Designing a nanobody against a tick NTF2-related export protein

The target is the NTF2-related export protein of Rhipicephalus, possibly a single domain of it: MAGLRGPDARFHQQADQATKAGEDFARLFYDTLEKRRHLLGNFFLDTANLVWNGNPYCTKEAIGRFYESLPACQTDVICADAQPFRGEFVQGQTAIHVVVAGQIKFSGKRWVPYTESFVLTAQDNVWKIAVDTFRFQEPAPM

The starting nanobody, numbered sequentially along its chain, is: QVQLVESGGGLVQPGRSLRLSCAASGYTFGRISDAWYRQAPGKQRELVASIIIGEITEYADSVKGRFTISRDNGKNTVYLQMNSLKPEDTAVYYCNVKYVDYWGQGTQVTVSS

Predicted structure:
């Protein structure tokens, strides 16, 4: 970090903070999904949107009901990456993008890889989900 | 340059109350979780209470019903209200902004007659 000044230094500091926040957010989100599902809706803004395997759910209430309808599950987060949005892209709001890759196992099923992304924004200095996109991943031909 | 400063500790008689405060400065990006820990002489530091996303609270079994964690989001301050204090609550209490790995210096709470 030595030698960074001005706008570049501010962005790098925010990137470091976003990385830590995103990793910890992911752990809390999945722990809540697994163990305290009825509280998961509290992670979302009132106006949040979820797209889950192509199916849209709008509002905190609908998203919460959706998650409560899913079977019990376990998750194994393989990695999480996060970075802040530049203010010019988000009308000066404080926002971070988090991308998670992992595996999920619903009761009675095998482990399936997934990718999930979150857009978080700070409400009263507390990070909440504005946008959530979840997708099961098929093995790639690589 | 994040600083966490605990205050509100002291010596009190059993059955009395104390309110601990943890003021944060230098951190403005956003919080996910805040916690209070305590460490008694000769023991490991243990989690006492946490508040997740400003709303979801968790407590150690030994303090449930007696302690309340809360947060003033506007002032970046976390509180621990400790009621019905017992001698076994004697410890140094530390606040922690867990997901950015910053700790305060601690405040001593002593409960004795």
């Amino acid at each position: 970090m030595a030698g960074l000044r001005g706008p570049d230094a501010r962005f790098h500091q925010q990137a470091d903070q976003a990385t830590k926040a995103g990793e910890d957010f992911a752990r809390l989100f999945y722990d809540t999904l697994e163990k305290r599902r009825h509280l998961l809706g509290n992670f979302f803004l009132d106006t949040a949107n979820l797209v889950w395997n192509g199916n849209p759910y709008c509002t905190k209430e609908a998203i919460g009901r959706f998650y409560e309808s899913l079977p019990a599950c376990q998750t194994d987060v393989i990695c999480a990456d996060a970075q802040p949005f530049r203010g010019e892209f988000v009308q000066g709001q404080t926002a971070i993008h988090v991308v998670v890759a992992g595996q999920i196992k619903f009761s009675g099923k095998r482990w399936v890889p997934y990718t999930e992304s979150f857009v978080l924004t700070a409400q009263d200095n507390v990070w909440k989900i504005a946008v959530d996109t979840f997708r099961f991943q098929e093995p790639a031909p690589m | 340059q994040v600083q966490l400063v605990e205050s509100g500790g002291g010596l009190v008689q059993p059955g009395r109350s104390l309110r601990l405060s943890c003021a944060a400065s230098g951190y403005t990006f956003g919080r996910i979780s805040d916690a209070w820990y305590r460490q008694a002489p000769g023991k490991q530091r243990e989690l006492v209470a946490s508040i997740i996303i400003g709303e979801i609270t968790e407590y150690a079994d030994s303090v449930k019903g007696r302690f309340t964690i809360s947060r003033d989001n506007g002032k970046n301050t976390v509180y621990l209200q400790m009621n019905s204090l017992k001698p076994e609550d004697t410890a140094v209490y530390y606040c922690n902004v867990k997901y950015v790995d910053y700790w305060g210096q601690g405040t001593q709470v002593t409960v004795s007659s």

Every structure and every effect on binding described here comes from computation, not experiment.

Problem. Are proline in place of the binder's Ile32 and glycine in place of Asp101 predicted to enhance binding?

Solution. No, predicted binding falls sharply, and the starting design stays. Ile32, in the CDR1 loop, had nestled among the target's Ala21, Asp24, Phe25, Leu28 and Trp127, while Asp101 in CDR3 only grazed the target's Lys20. The mutant cannot be placed reliably. Losing the well-packed isoleucine is the likelier cause, though the swaps are not separated.

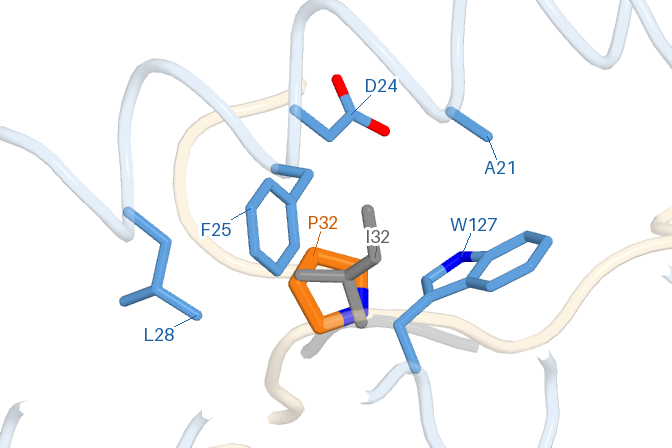
Proline (orange) in place of Ile32 (gray), with the target's Ala21, Phe25, Leu28 and Trp127 in blue. In every panel, a dashed line is a polar contact in that particular model; the text counts only contacts that most of the models share.

Problem. Does the modelled binder stick better with glycine in place of Phe29, phenylalanine in place of Ile32, glutamate in place of Ile52 and leucine in place of Ile56?

Solution. No, predicted binding is far worse, with no trustworthy pose. Phe29 had lain against the target's Ala18, Ile96 and Trp127, and in CDR2, Ile52 met its Leu28 and Ile56 its Leu39 and Phe43. Several hydrophobic contacts are disturbed together, so no single swap can be blamed.

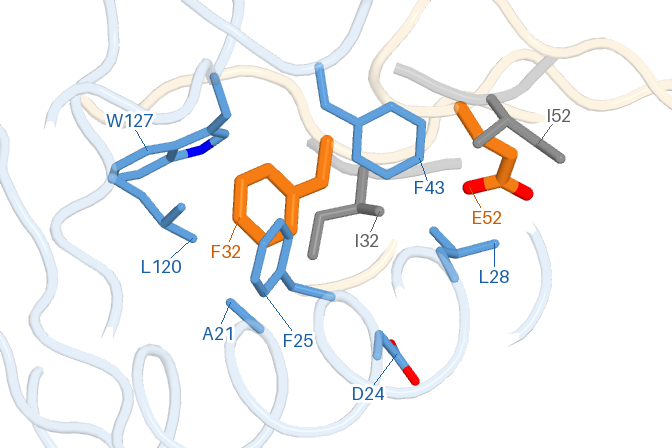
Phenylalanine in place of Ile32 and glutamate in place of Ile52, near the target's Phe25, Leu28 and Phe43.

Problem. Would the mutant with proline in place of the binder's Gly30 be expected to bind less well than the starting design?

Solution. No, it is predicted to bind better, and it becomes the best design so far. Glycine offered only a backbone hydrogen bond to the target's Trp127. Proline keeps it and rests its ring against the target's Thr94, Ala122, Asn125, Val126 and Trp127. It probably fills vacant space and may also stiffen CDR1.

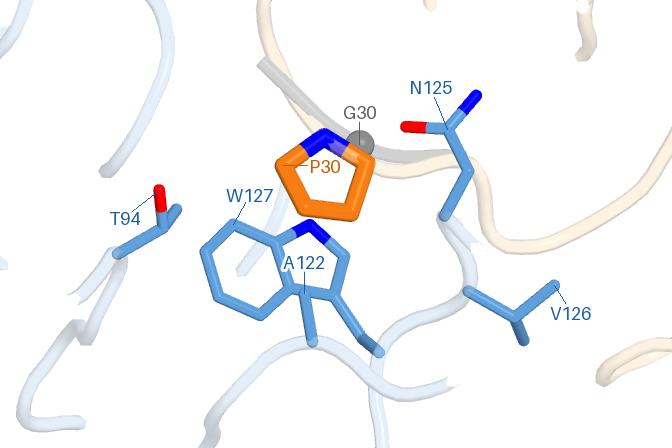
Proline in place of Gly30, beside the target's Ala122, Asn125 and Trp127.

Problem. Does glutamine in place of the binder's Ile53 reduce predicted affinity?

Solution. Yes, it does, and the swap is dropped. Isoleucine touched the target's Phe25, Phe43, Val126 and Lys128. Glutamine hydrogen-bonds to the backbone of the target's Trp127 but leaves both phenylalanines, and the binder's Arg31 loses its backbone bonds to the target. A polar amide seems a poor match for this aromatic patch.

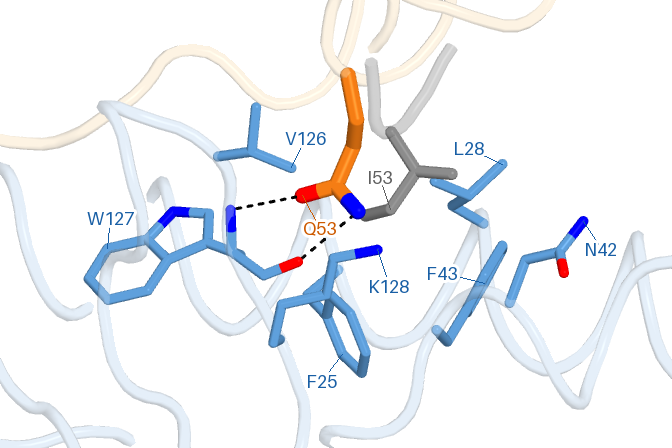
Glutamine in place of Ile53, with the target's Phe25, Phe43 and Trp127.

Problem. Are tyrosine in place of the binder's Phe29 and methionine in place of Ile53 expected to enhance binding?

Solution. No, the pair reduces predicted binding and is set aside. Tyrosine keeps phenylalanine's contacts and adds a hydrogen bond to the backbone of the target's Gln14. Methionine reaches the target's Leu28 and Phe43 but gives up Phe25, Val126 and Lys128. Those losses may outweigh the gain in this pose.

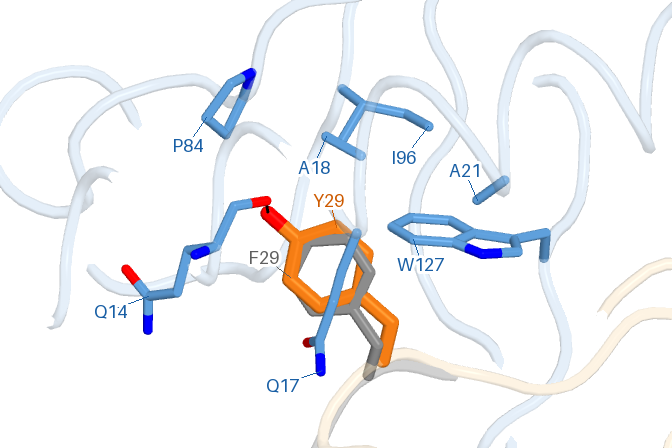
Tyrosine in place of Phe29, among the target's Gln14, Ala18, Ile96 and Trp127.

Problem. Does phenylalanine in place of Tyr99, in CDR3, make the modelled binder stick better?

Solution. No, predicted binding stays roughly where it was, so tyrosine remains. The ring trades contact with the target's Asp24 for its Gln17, Lys20 and Ala21. The hydroxyl appears to contribute little in this design.

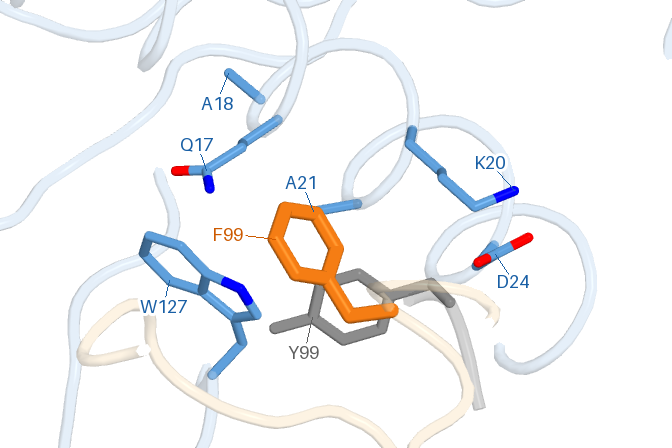
Phenylalanine in place of Tyr99, near the target's Gln17, Lys20, Ala21 and Asp24.

Problem. Would the mutant with tryptophan in place of the binder's Arg31 and tyrosine in place of Ile56 be expected to bind less well than the best design so far?

Solution. Yes, predicted binding is weaker, and neither swap is kept. Position 31 still bonds through its backbone to the target's Asn125 and Trp127, and position 56 still touches its Leu39. The bulky rings find no new partners, while the binder's Ile32 leaves the target's Ala21 and Ile53 leaves its Phe25, suggesting a disturbed fit.

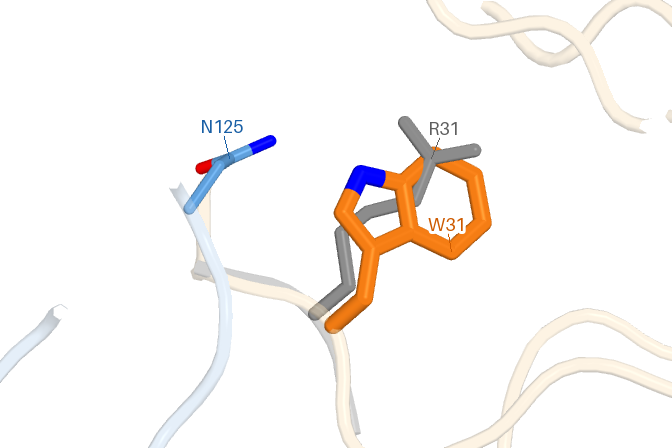
Tryptophan in place of Arg31, next to the target's Asn125.

Problem. Is predicted affinity reduced by tyrosine in place of the binder's Phe29, methionine in place of Ile53, aspartate in place of Glu55 and serine in place of Asp101?

Solution. No, it rises, and all four enter the best design so far. Tyr29 adds contact with the target's Thr94. Met53 now spans the target's Phe25, Leu28, Phe43 and Trp127, pairing backbones with the last. Asp55 preserves the salt bridge to the target's Lys128, and position 101 makes no lasting contact before or after. The first two swaps fared worse on their own, so the added pair apparently matters, though its members cannot be told apart.

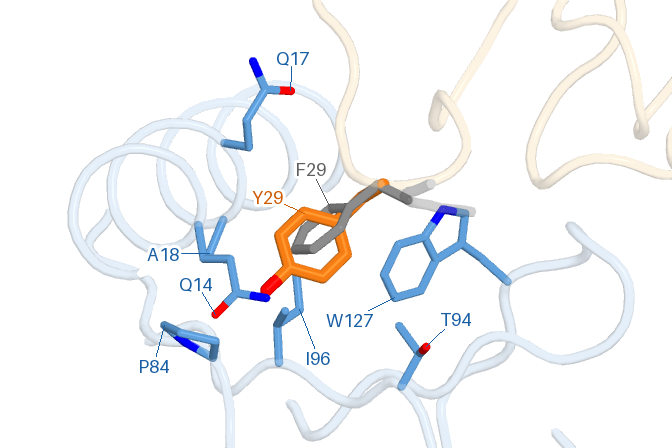
Tyrosine in place of Phe29, with the target's Gln17, Thr94, Ile96 and Trp127.

Problem. Are asparagine in place of the binder's Tyr29 and valine in place of Ile32 predicted to enhance binding?

Solution. No, predicted binding drops steeply, and both are discarded. Asparagine bonds to the backbone of the target's Gln14 but loses all of the ring's packing. The shorter valine no longer reaches the target's Asp24 or Leu28. Both sites probably end up underfilled.

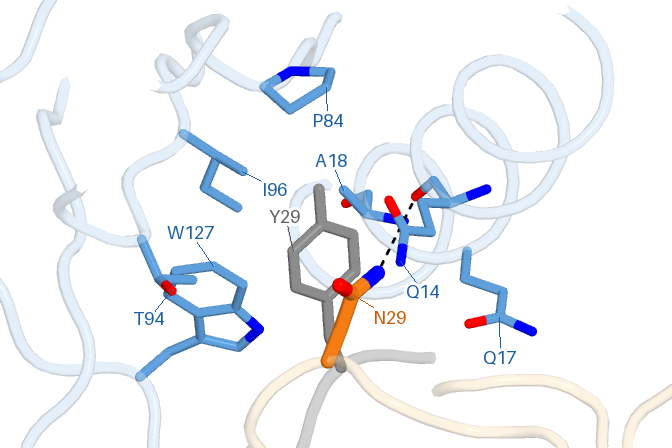
Asparagine in place of Tyr29, near the target's Gln14, Ile96 and Trp127.

Problem. Does the modelled binder stick better with proline in place of Ile56?

Solution. No, predicted binding is much worse, so isoleucine stays. It had leaned on the target's Asn42 and Phe43, whereas proline holds no lasting contact. The binder's Met53 also loses its backbone pairing with the target's Trp127, so proline may distort CDR2 as well.

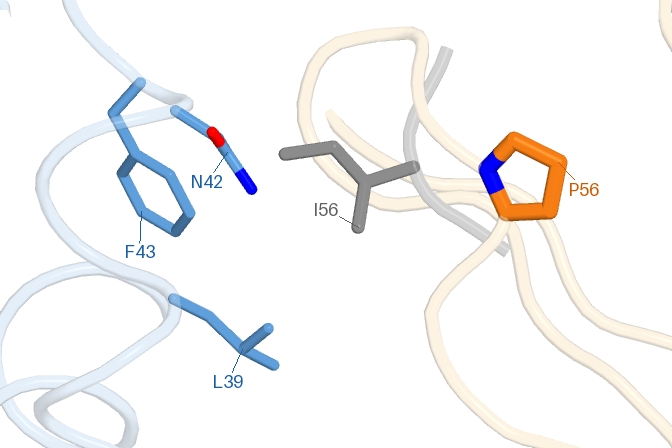
Proline in place of Ile56, with the target's Leu39, Asn42 and Phe43.

Problem. Would the mutant with tryptophan in place of the binder's Ile32 be expected to bind less well than the best design so far?

Solution. Yes, it is predicted to bind less well, and the swap is dropped. Tryptophan reaches the target's Leu120 and bonds to its Ala21 backbone but loses Leu28, while the binder's Tyr29 comes away from the target's Thr94 and Ile96. Since mutants with smaller residues here also fared worse, the site seems sized for isoleucine.

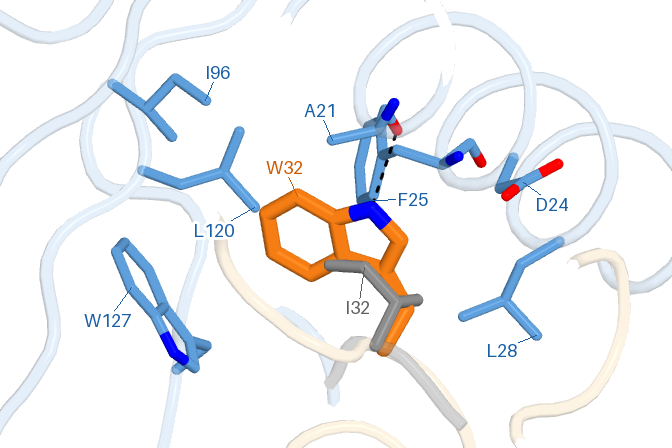
Tryptophan in place of Ile32, among the target's Ala21, Phe25, Leu120 and Trp127.

Problem. Do threonine in place of the binder's Ser33 and leucine in place of Lys98 reduce predicted affinity?

Solution. No, they raise it, and both join the best design so far. Threonine touches the target's Leu28, where serine had no stable partner. Lysine sat near the target's Arg36, a like charge, whereas leucine lies against its Lys20, Ala21 and Asp24. Added packing, relieved repulsion or both could be responsible.

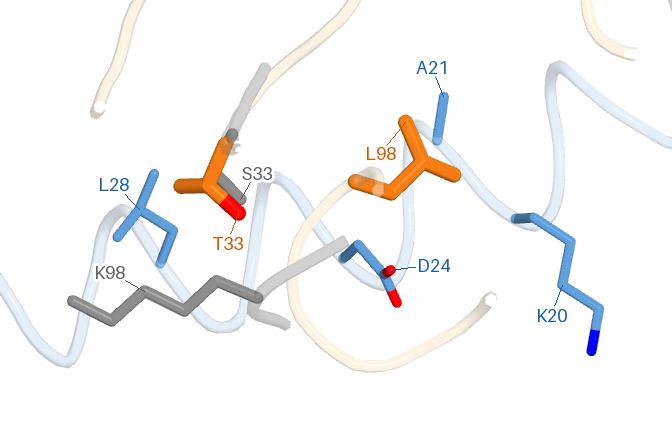
Leucine in place of Lys98 and threonine in place of Ser33, by the target's Lys20, Ala21, Asp24 and Leu28, with the old binder laid onto the new pose.

Problem. Are leucine in place of the binder's Tyr29 and lysine in place of Tyr99 expected to enhance binding?

Solution. No, predicted binding is greatly reduced, and both tyrosines stay. Leucine misses the target's Thr94 and Ile96. Tyr99 had by now settled against the target's Asp24, Arg27 and Leu28 and hydrogen-bonded to its Asp31, but lysine retains only a backbone bond to Asp24. Either lost ring could account for the fall.

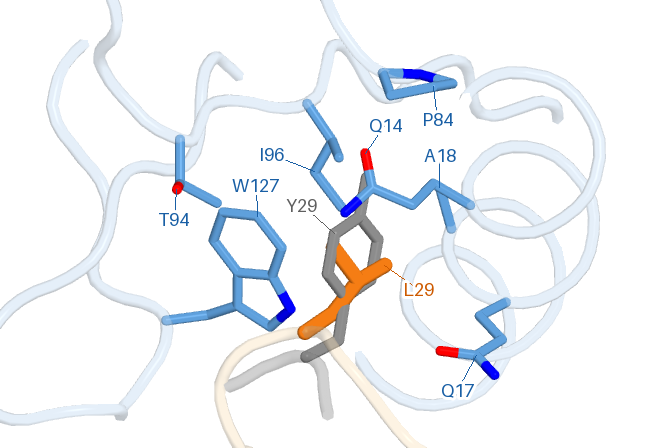
Leucine in place of Tyr29, with the target's Ala18, Thr94, Ile96 and Trp127.

Problem. Does the modelled binder stick better with valine in place of Thr28 and arginine in place of Tyr99?

Solution. No, predicted binding is far worse, and neither is kept. Threonine only brushed the target's Gln17, while valine bonds to it through the backbone and touches its Gln14. Arginine forms a salt bridge with the target's Asp24 but sits near its positive Arg27 and forfeits tyrosine's contacts. Position 99 seems to prefer a ring to a positive charge, though neither charged swap was tried alone.

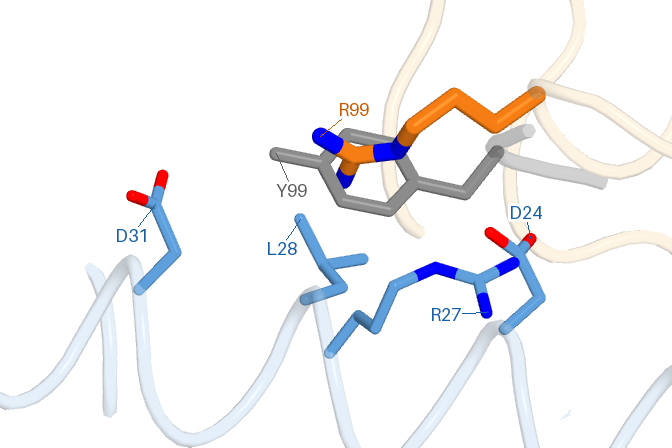
Arginine in place of Tyr99, near the target's Asp24, Arg27 and Asp31.

Problem. Would the mutant with threonine in place of the binder's Val100 be expected to bind less well than the best design so far?

Solution. No, predicted binding improves, and the swap is kept. Valine touched the target's Arg27 and made a backbone bond to its Asp24, yet threonine has no persistent contact, so local contacts do not explain the gain. It may come from CDR2, where Ile52 regains the target's Phe43 and Met53 regains its Phe25 and the backbone pairing with Trp127.

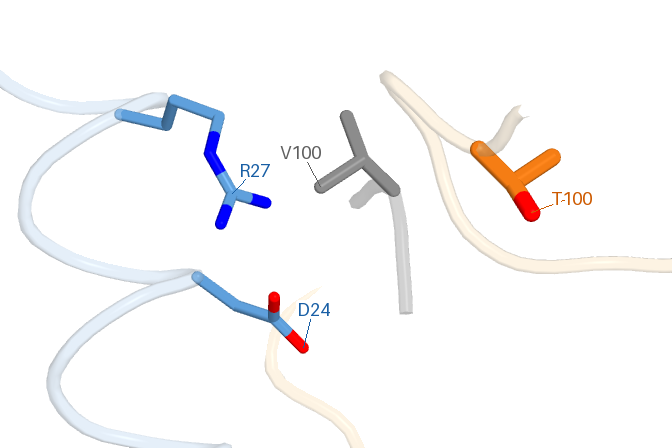
Threonine in place of Val100, beside the target's Asp24 and Arg27.

This last mutant is the best overall, with a confidently modelled interface and far better predicted binding than the start. It carries the new residues Tyr29, Pro30, Thr33, Met53, Asp55, Leu98, Thr100 and Ser101.

Its sequence is: QVQLVESGGGLVQPGRSLRLSCAASGYTYPRITDAWYRQAPGKQRELVASIIMGDITEYADSVKGRFTISRDNGKNTVYLQMNSLKPEDTAVYYCNVLYTSYWGQGTQVTVSS

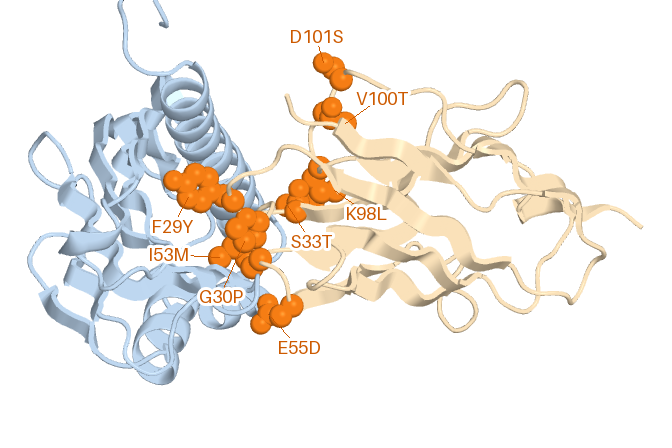
The final complex, with the target pale blue, the binder pale orange and the side chains that differ from the start as orange spheres.

The predictions favor a binder that covers the target's hydrophobic surface around Trp127, Phe25, Leu28 and Phe43. In CDR1, that means an aromatic ring at 29, proline at 30 and isoleucine at 32. In CDR2, it means hydrophobic side chains at 52, 53 and 56, flanked by acidic residues at 55 and 58 that pair with the target's Lys128 and Arg36. In CDR3, they favor an aromatic ring at 99 and threonine at 100, with leucine at 98 supported only alongside threonine at 33.

They disfavor shrinking position 29, resizing 32, glutamine at 53, proline at 56 and a positive charge at 99, although several of these verdicts rest on combined swaps. Across these mutants, a new hydrogen bond or salt bridge seldom makes up for lost hydrophobic packing.